The target is a DUF4440 domain-containing protein from Actinomycetes.

Target sequence: MTYPDTEQNADRETTDERLVRHLVAEMYATVSGPAGPRDWARDREVLHPDCRLMRVRRTESGPPQVEVLTLDGFIEAVTPLLDSTDLYEIETSSEVRLFGAVGHVWSTYDGKSSPDDAEPNFRGVNSIQVARDPDGRWWIRSMLWDNEYT

Starting minibinder: MKTEEERKAELLRAIIEELGDDLDEAVARALDRYKPGMSVQMLRALLRFVKYMRRKGEKVTADSIEFFTNFFGVPSIEIVEERERRRRRRQ

In silico complex, binder last:
Amino acid sequence: MTYPDTEQNADRETTDERLVRHLVAEMYATVSGPAGPRDWARDREVLHPDCRLMRVRRTESGPPQVEVLTLDGFIEAVTPLLDSTDLYEIETSSEVRLFGAVGHVWSTYDGKSSPDDAEPNFRGVNSIQVARDPDGRWWIRSMLWDNEYT
Amino acid sequence: MKTEEERKAELLRAIIEELGDDLDEAVARALDRYKPGMSVQMLRALLRFVKYMRRKGEKVTADSIEFFTNFFGVPSIEIVEERERRRRRRQ
Repeated sequence: MTYPDTEQNADRETTDERLVRHLVAEMYATVSGPAGPRDWARDREVLHPDCRLMRVRRTESGPPQVEVLTLDGFIEAVTPLLDSTDLYEIETSSEVRLFGAVGHVWSTYDGKSSPDDAEPNFRGVNSIQVARDPDGRWWIRSMLWDNEYT
Repeated sequence: MKTEEERKAELLRAIIEELGDDLDEAVARALDRYKPGMSVQMLRALLRFVKYMRRKGEKVTADSIEFFTNFFGVPSIEIVEERERRRRRRQ
């Protein structure tokens, strides 16, 4: 049994778009929850081992800087925060652009103490690079984010 | 029956005590810059964070405090004061 080829490229792009959106959803789900340890194995399923996690950081003086972390560095840095604080990062919009094995997601999110809160504690933007490996698997390769104070 | 201000003061005192030898000039400035923007819940989270770091033998630095505040979107005192000035002028 064979399918017509008329929609195959459109179906592939739609399928890849869904896979990429799932990677990002898993990433937000991993950091979200009540105060306590996170299941970081979930992140290792969607963030490539060589990924770079980059945050905009502001200090008392000087211009904003970008801090670059490995996944293990990020986990180490945020574990004390997440062990001590309820946090729900909820994606509010996403724009996915794919070309071949390259992709980008412009993802916006709210940060809340409870998923039921009407107003977030903060909002942010996550600029995400994704790539498809030779085995066909999509990975998050980098994330660069900044938070907007509310 | 404690007021919100009394709870915040108690938590800040506990944070300072827990910091111990890690409380240097840079950490003190970071705390002063961000503590006005913190709720009671966020001050509790900061206290837990400091305790966790100290239990693990990790030094709490100004960078640690700023990572915490930036990660959770806590406004600096400058932002808190600017928001208050704007709100009052619009009234």

Every structure and outcome here reflects a computational prediction of the interface, and none comes from an experiment.

The first binder mutant is p.Arg33Leu/p.Phe71Gln, and its predicted effect is negative. In the parent, Arg33 lies against target Glu60, and Phe71 sits among target Phe74, Val78, Leu81, Leu82 and Leu87. Polar glutamine probably suits that greasy patch poorly, but the mutant cannot be placed reliably, and either mutation could be responsible.

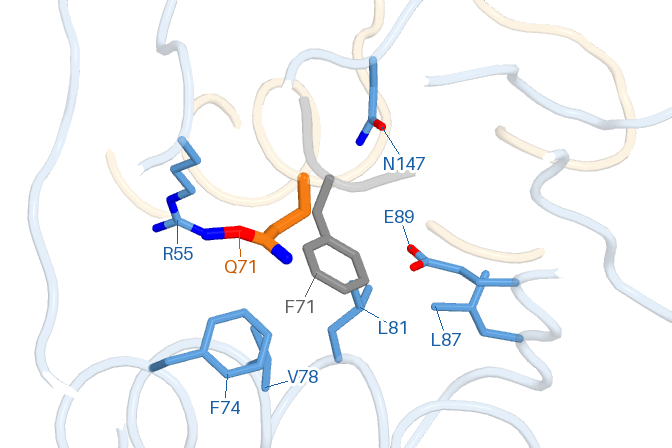
p.Phe71Gln near target Phe74, Val78, Leu81 and Leu87, with the old side chain gray, the new one orange and target residues blue. Each close-up shows one of several predicted models, with close polar atoms joined by dashes; some don't hold up in repeat predictions, and the text doesn't count them.

For p.Ala45Gly/p.Phe72Tyr/p.Gly73Ile, the predicted effect is strongly negative. Binder Phe72 rests on target Leu81 and Thr85, while Ala45 and Gly73 only graze the target. The mutant has no dependable docking arrangement. Glycine may loosen helix 3, or isoleucine may strain the loop at 73.

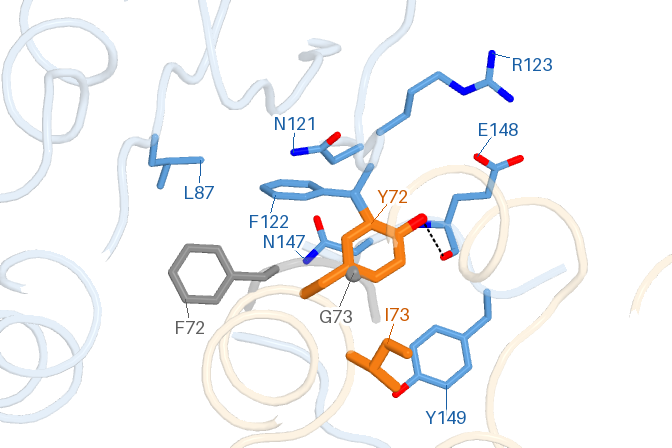
p.Phe72Tyr/p.Gly73Ile with target Leu87, Phe122, Asn147 and Tyr149.

p.Ala45Asp/p.Arg48Lys has a positive predicted effect and becomes the parent. On helix 3, Asp45 settles against target Thr85, which alanine hardly reaches, while Lys48 eases away from target Ser84. Aspartate plausibly suits this hydroxyl-bearing edge, though the two mutations are not tested separately.

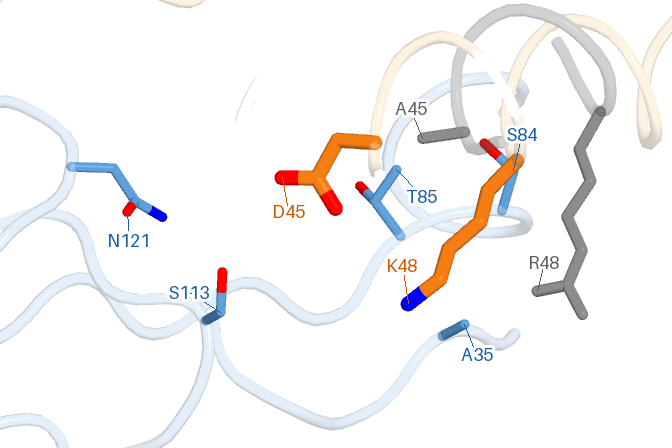
p.Ala45Asp/p.Arg48Lys beside target Ser84 and Thr85.

With p.Asn70Gln/p.Val74Met, the prediction is negative. Gln70 keeps the hydrogen bond to the backbone of target Arg58 and adds packing against target Arg57 and Arg58. Met74 largely gives up valine's contact with target Tyr149, although binder Gly73 gains a backbone hydrogen bond there. The lost loop packing may outweigh the gains.

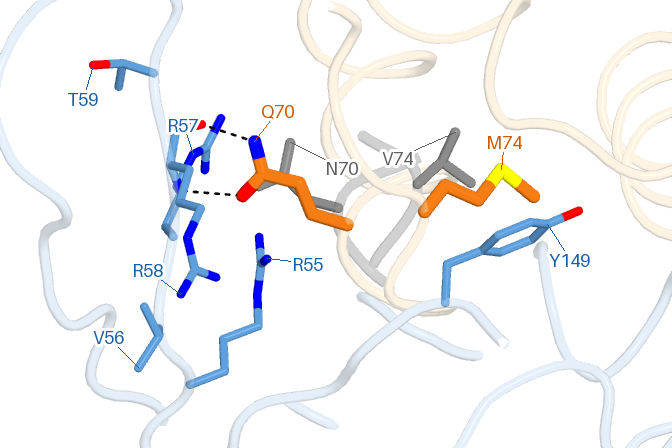
p.Asn70Gln/p.Val74Met with target Arg57, Arg58 and Tyr149.

The predicted effect of p.Asn70Gln/p.Phe71Tyr is positive, and both mutations carry forward. Tyr71, on helix 4, keeps a ring in the hydrophobic patch and adds a hydrogen bond to target Glu89. Gln70 again bonds to the target's Arg58 backbone, and binder Phe68 and Phe72 gain packing while Phe67 loses target Leu81. Tyrosine's hydroxyl is an attractive explanation, but Gln70 may contribute.

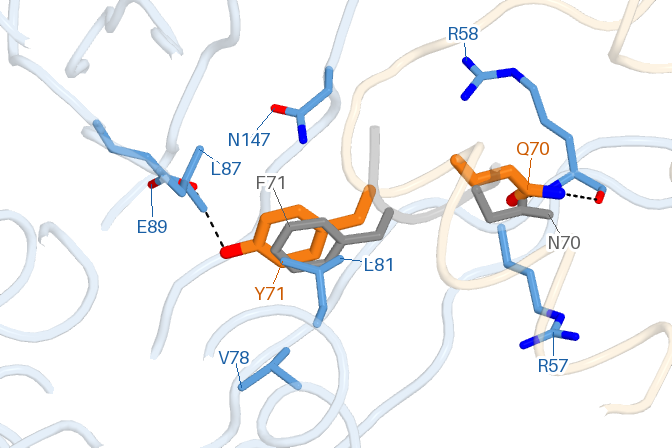
p.Asn70Gln/p.Phe71Tyr with target Arg58, Val78, Leu81 and Glu89.

p.Phe68Ile/p.Tyr71Val comes out strongly negative. Val71 retains target Leu81 and the backbone bond to target Asn147, but loses the rest of the patch and the Glu89 bond. Ile68 keeps target Leu81 and loses Thr85. These smaller, beta-branched residues probably underfill the interface, and they are not ideal in a helix.

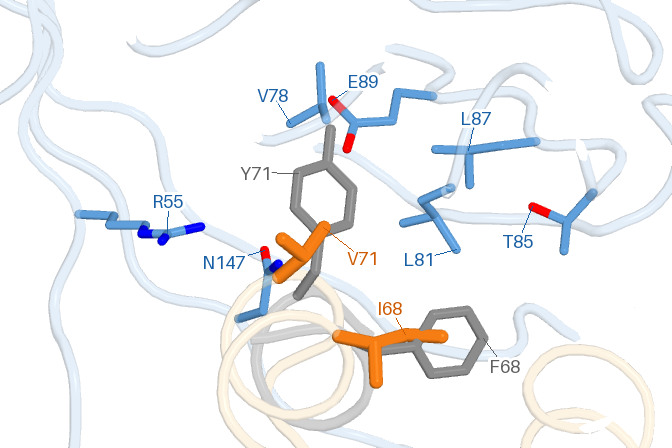
p.Phe68Ile/p.Tyr71Val with target Leu81, Thr85, Leu87 and Glu89.

For p.Gly37Val/p.Val74Phe, the predicted effect is large and negative. Local contacts explain little: position 37 still skims target Tyr149, and position 74 still leans on it. Elsewhere, binder Glu66 loses its salt bridge to target Arg57 and Phe68 loses target Thr85, so the added bulk may shift the binder.

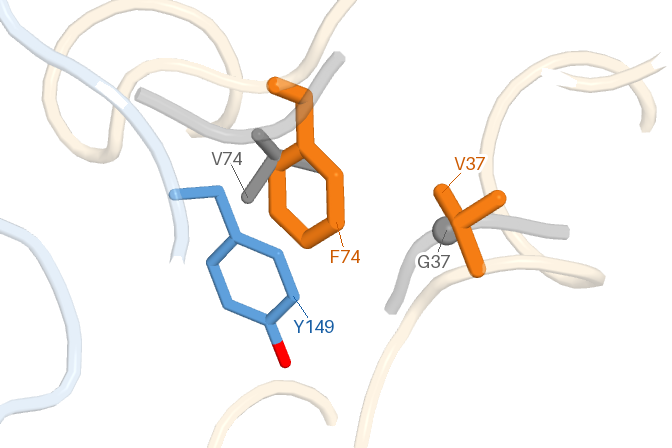
p.Gly37Val/p.Val74Phe beside target Tyr149.

p.Tyr52Arg/p.Arg83Val gives a strongly negative prediction. The parent's Tyr52 covers target Pro80, Asp83 and Ser84 and hydrogen-bonds to that aspartate, whereas binder Arg83 only brushes target Glu148. Losing the ring is a plausible cause, but no trustworthy mutant complex is available to support it.

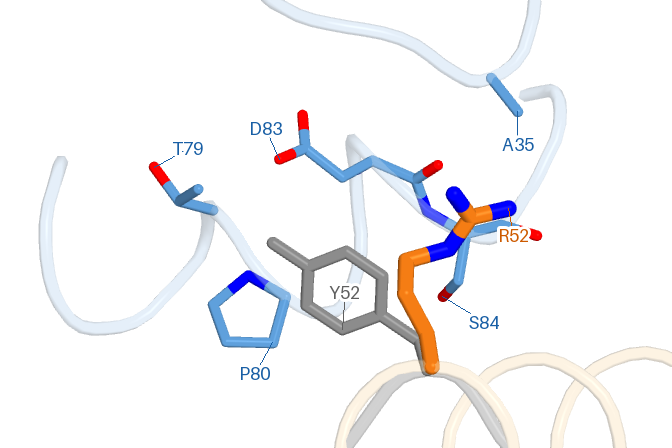
p.Tyr52Arg overlaid on the parent's pose, near target Pro80, Asp83 and Ser84.

The mutant p.Gln41Asn/p.Phe49Tyr/p.Phe72Met has a positive predicted effect and takes over as parent. Asn41 drops a marginal contact with target Ser113, and Tyr49 stays on target Pro80 and Leu81. Met72 keeps target Leu81 and trades Phe122 for Leu87, so a flexible chain may fit well between these leucines. Other contacts rearrange too, with binder Ile79 gaining target Tyr149, and no single mutation can take the credit.

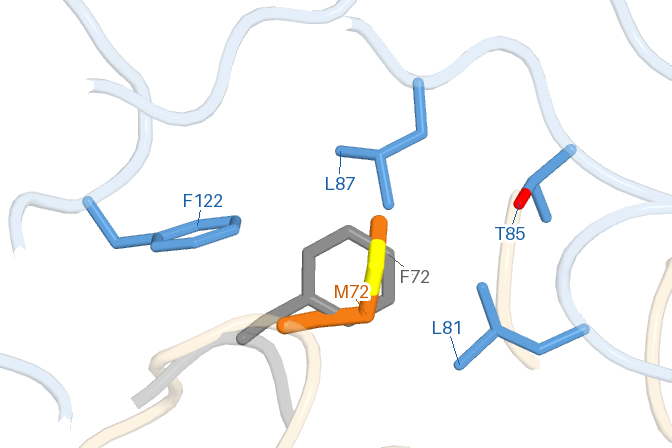
p.Phe72Met with target Leu81, Thr85, Leu87 and Phe122.

With p.Glu66Trp/p.Arg83Met, the predicted effect is strongly negative. In this parent, Glu66 forms salt bridges with target Arg55 and Arg57, and Arg83 lies on target Tyr149 and bonds to its backbone. Both replacements are uncharged, and losing those polar anchors may be why the mutant finds no convincing placement.

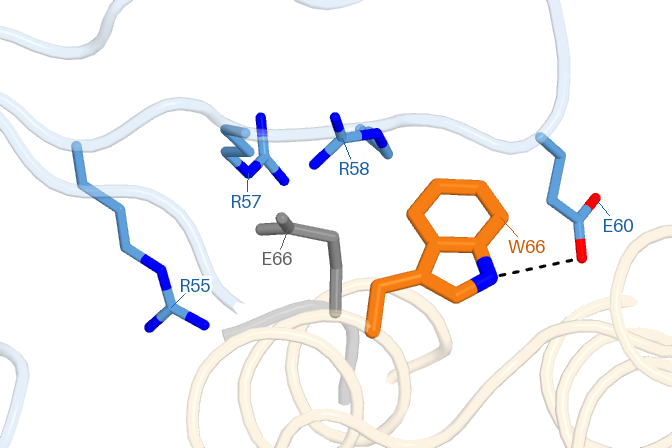
p.Glu66Trp near target Arg55, Arg57, Arg58 and Glu60.

p.Glu58Arg/p.Arg86Lys is strongly negative in the prediction. Binder position 58 grazes target Pro80 before and after, and Lys86 loses only a faint contact with target Thr150. The contacts do not account for so large a drop.

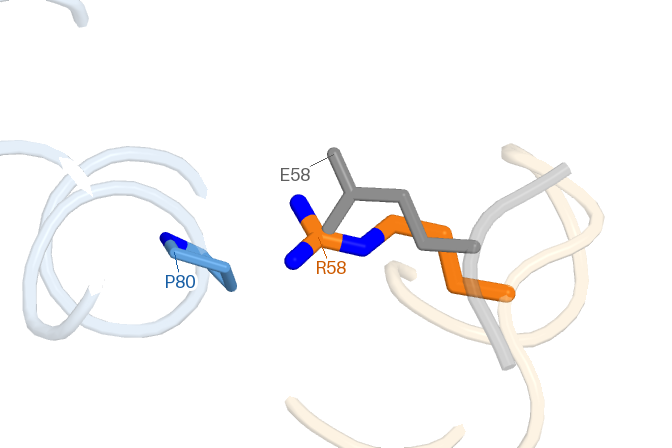
p.Glu58Arg beside target Pro80.

For p.Glu66Asp/p.Pro75Ser/p.Arg83Ala, the predicted effect is negative. Asp66 keeps the charge but loses the salt bridges to target Arg55 and Arg57, presumably because it is shorter. Ala83 lets go of target Tyr149. Ser75 gains packing on that tyrosine and a bond to the target's Thr150 backbone, apparently too little to compensate.

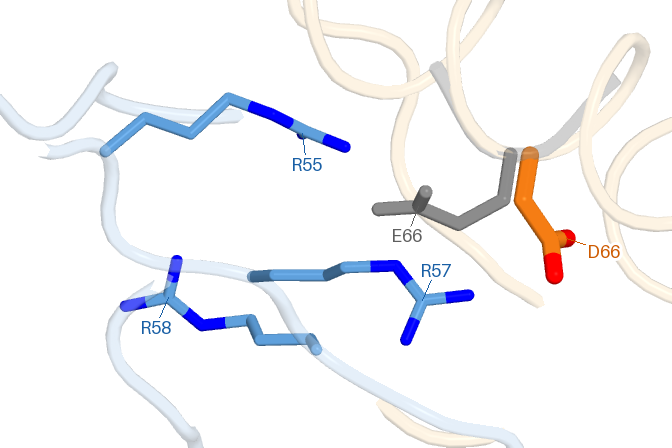
p.Glu66Asp with target Arg55, Arg57 and Arg58.

p.Lys48Leu/p.Glu58Arg/p.Glu78Gly has a large negative predicted effect. Leu48 loosens the contact with target Ser84, while positions 58 and 78 remain peripheral. Binder Asp63 and Glu66 both lose their salt bridges to target Arg57, suggesting an indirect disturbance, perhaps from altered charge or from glycine in helix 5.

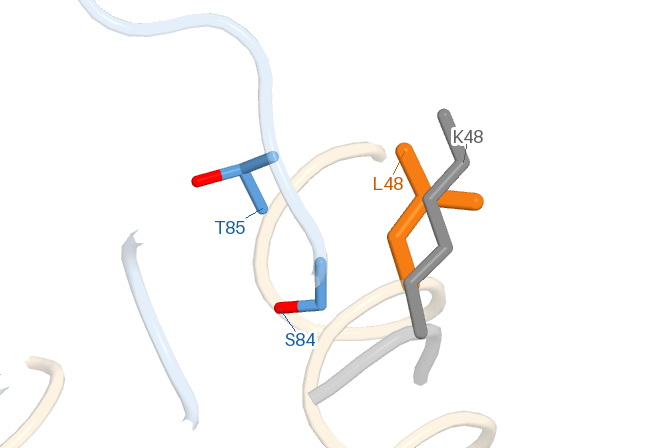
p.Lys48Leu beside target Ser84 and Thr85.

The prediction for p.Ala30Val/p.Met42Ile is positive, making it the new parent. Neither position, on helices 2 and 3 respectively, touches the target consistently before or after. Improved packing within the binder is possible, but the contacts offer no explanation.

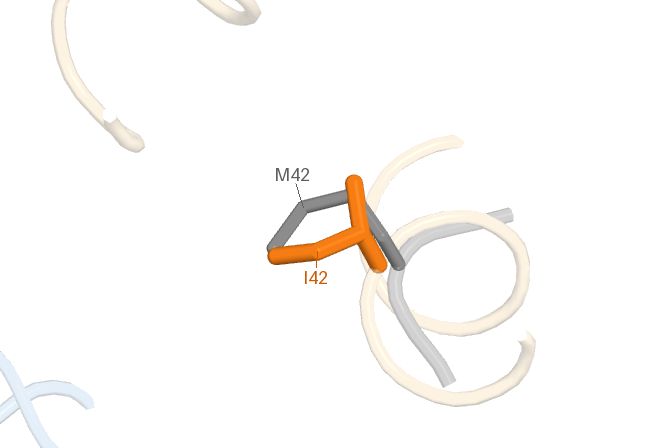
p.Met42Ile, with no target residue near enough to be drawn.

p.Arg33Tyr/p.Met72Trp has a negative predicted effect. Tyr33 lies against target Thr59 and Glu60 but lacks arginine's hydrogen bond to the Thr59 backbone. Trp72 keeps target Leu87 and leaves Leu81 for Asn121 and Phe122. Either the missing bond or the bulkier ring could be the cost.

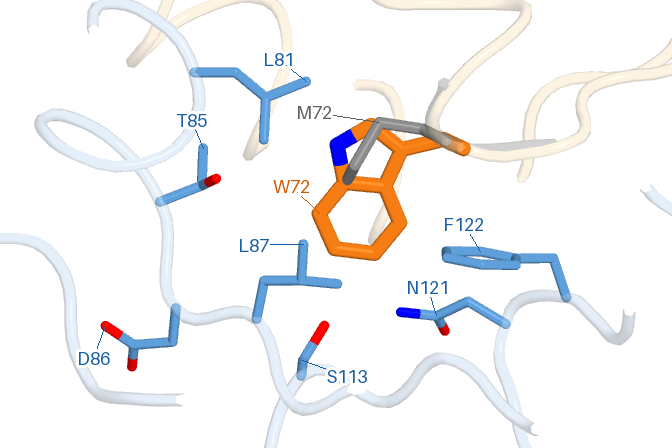
p.Met72Trp with target Leu81, Leu87, Asn121 and Phe122.

With p.Phe67Leu/p.Phe68Leu, the predicted effect is strongly negative. The parent's Phe67 contacts target Arg55, Ala77 and Val78, and Phe68 contacts target Leu81. The mutant's position on the target is uncertain. Since leucine is also hydrophobic, ring size or shape probably matters at one or both sites.

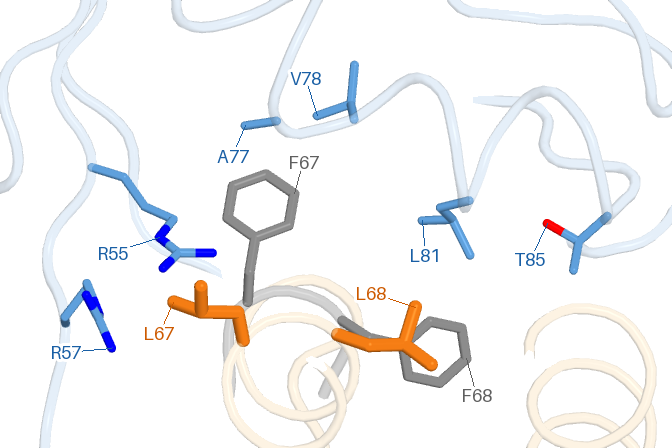
p.Phe67Leu/p.Phe68Leu with target Arg55, Ala77, Val78 and Leu81.

The best design overall is p.Ala30Val/p.Gln41Asn/p.Met42Ile/p.Ala45Asp/p.Arg48Lys/p.Phe49Tyr/p.Asn70Gln/p.Phe71Tyr/p.Phe72Met. Relative to the start, the combined predicted effect is strongly positive, and the interface is modelled with confidence.

Final sequence: MKTEEERKAELLRAIIEELGDDLDEAVARVLDRYKPGMSVNILRDLLKYVKYMRRKGEKVTADSIEFFTQYMGVPSIEIVEERERRRRRRQ

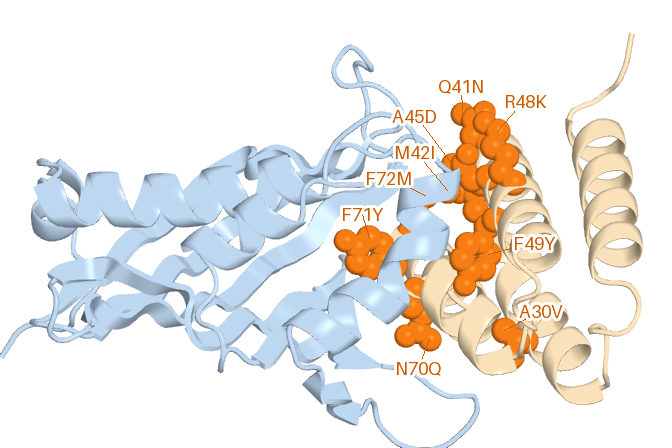
The final complex, with the target pale blue, the binder pale orange and side chains that differ from the start as orange spheres.

For this target, the predictions favor a binder whose helix 4 covers the hydrophobic patch around target Val78, Leu81 and Leu87. That means aromatic rings at binder positions 67 and 68, a flexible methionine at 72, and a tyrosine at 71 that also reaches target Glu89. On helix 3, Tyr49, Tyr52 and Met53 cover target Pro80, while polar Asp45 and Lys48 meet target Thr85 and Ser84.

Around that core, they favor acidic residues at binder positions 63 and 66 facing target Arg57, with glutamate's length at 66 to reach target Arg55 as well. Long hydrogen-bond donors at binder positions 33, 70 and 83 engage the target backbone at Thr59, Arg58 and Tyr149.

Because every mutant combines mutations, the cautions are inferences. The predictions argue against shrinking the core aromatics, shortening or neutralizing binder Glu66, enlarging binder loop residues 73 and 74, putting arginine at binder position 58, and introducing glycine into the helices.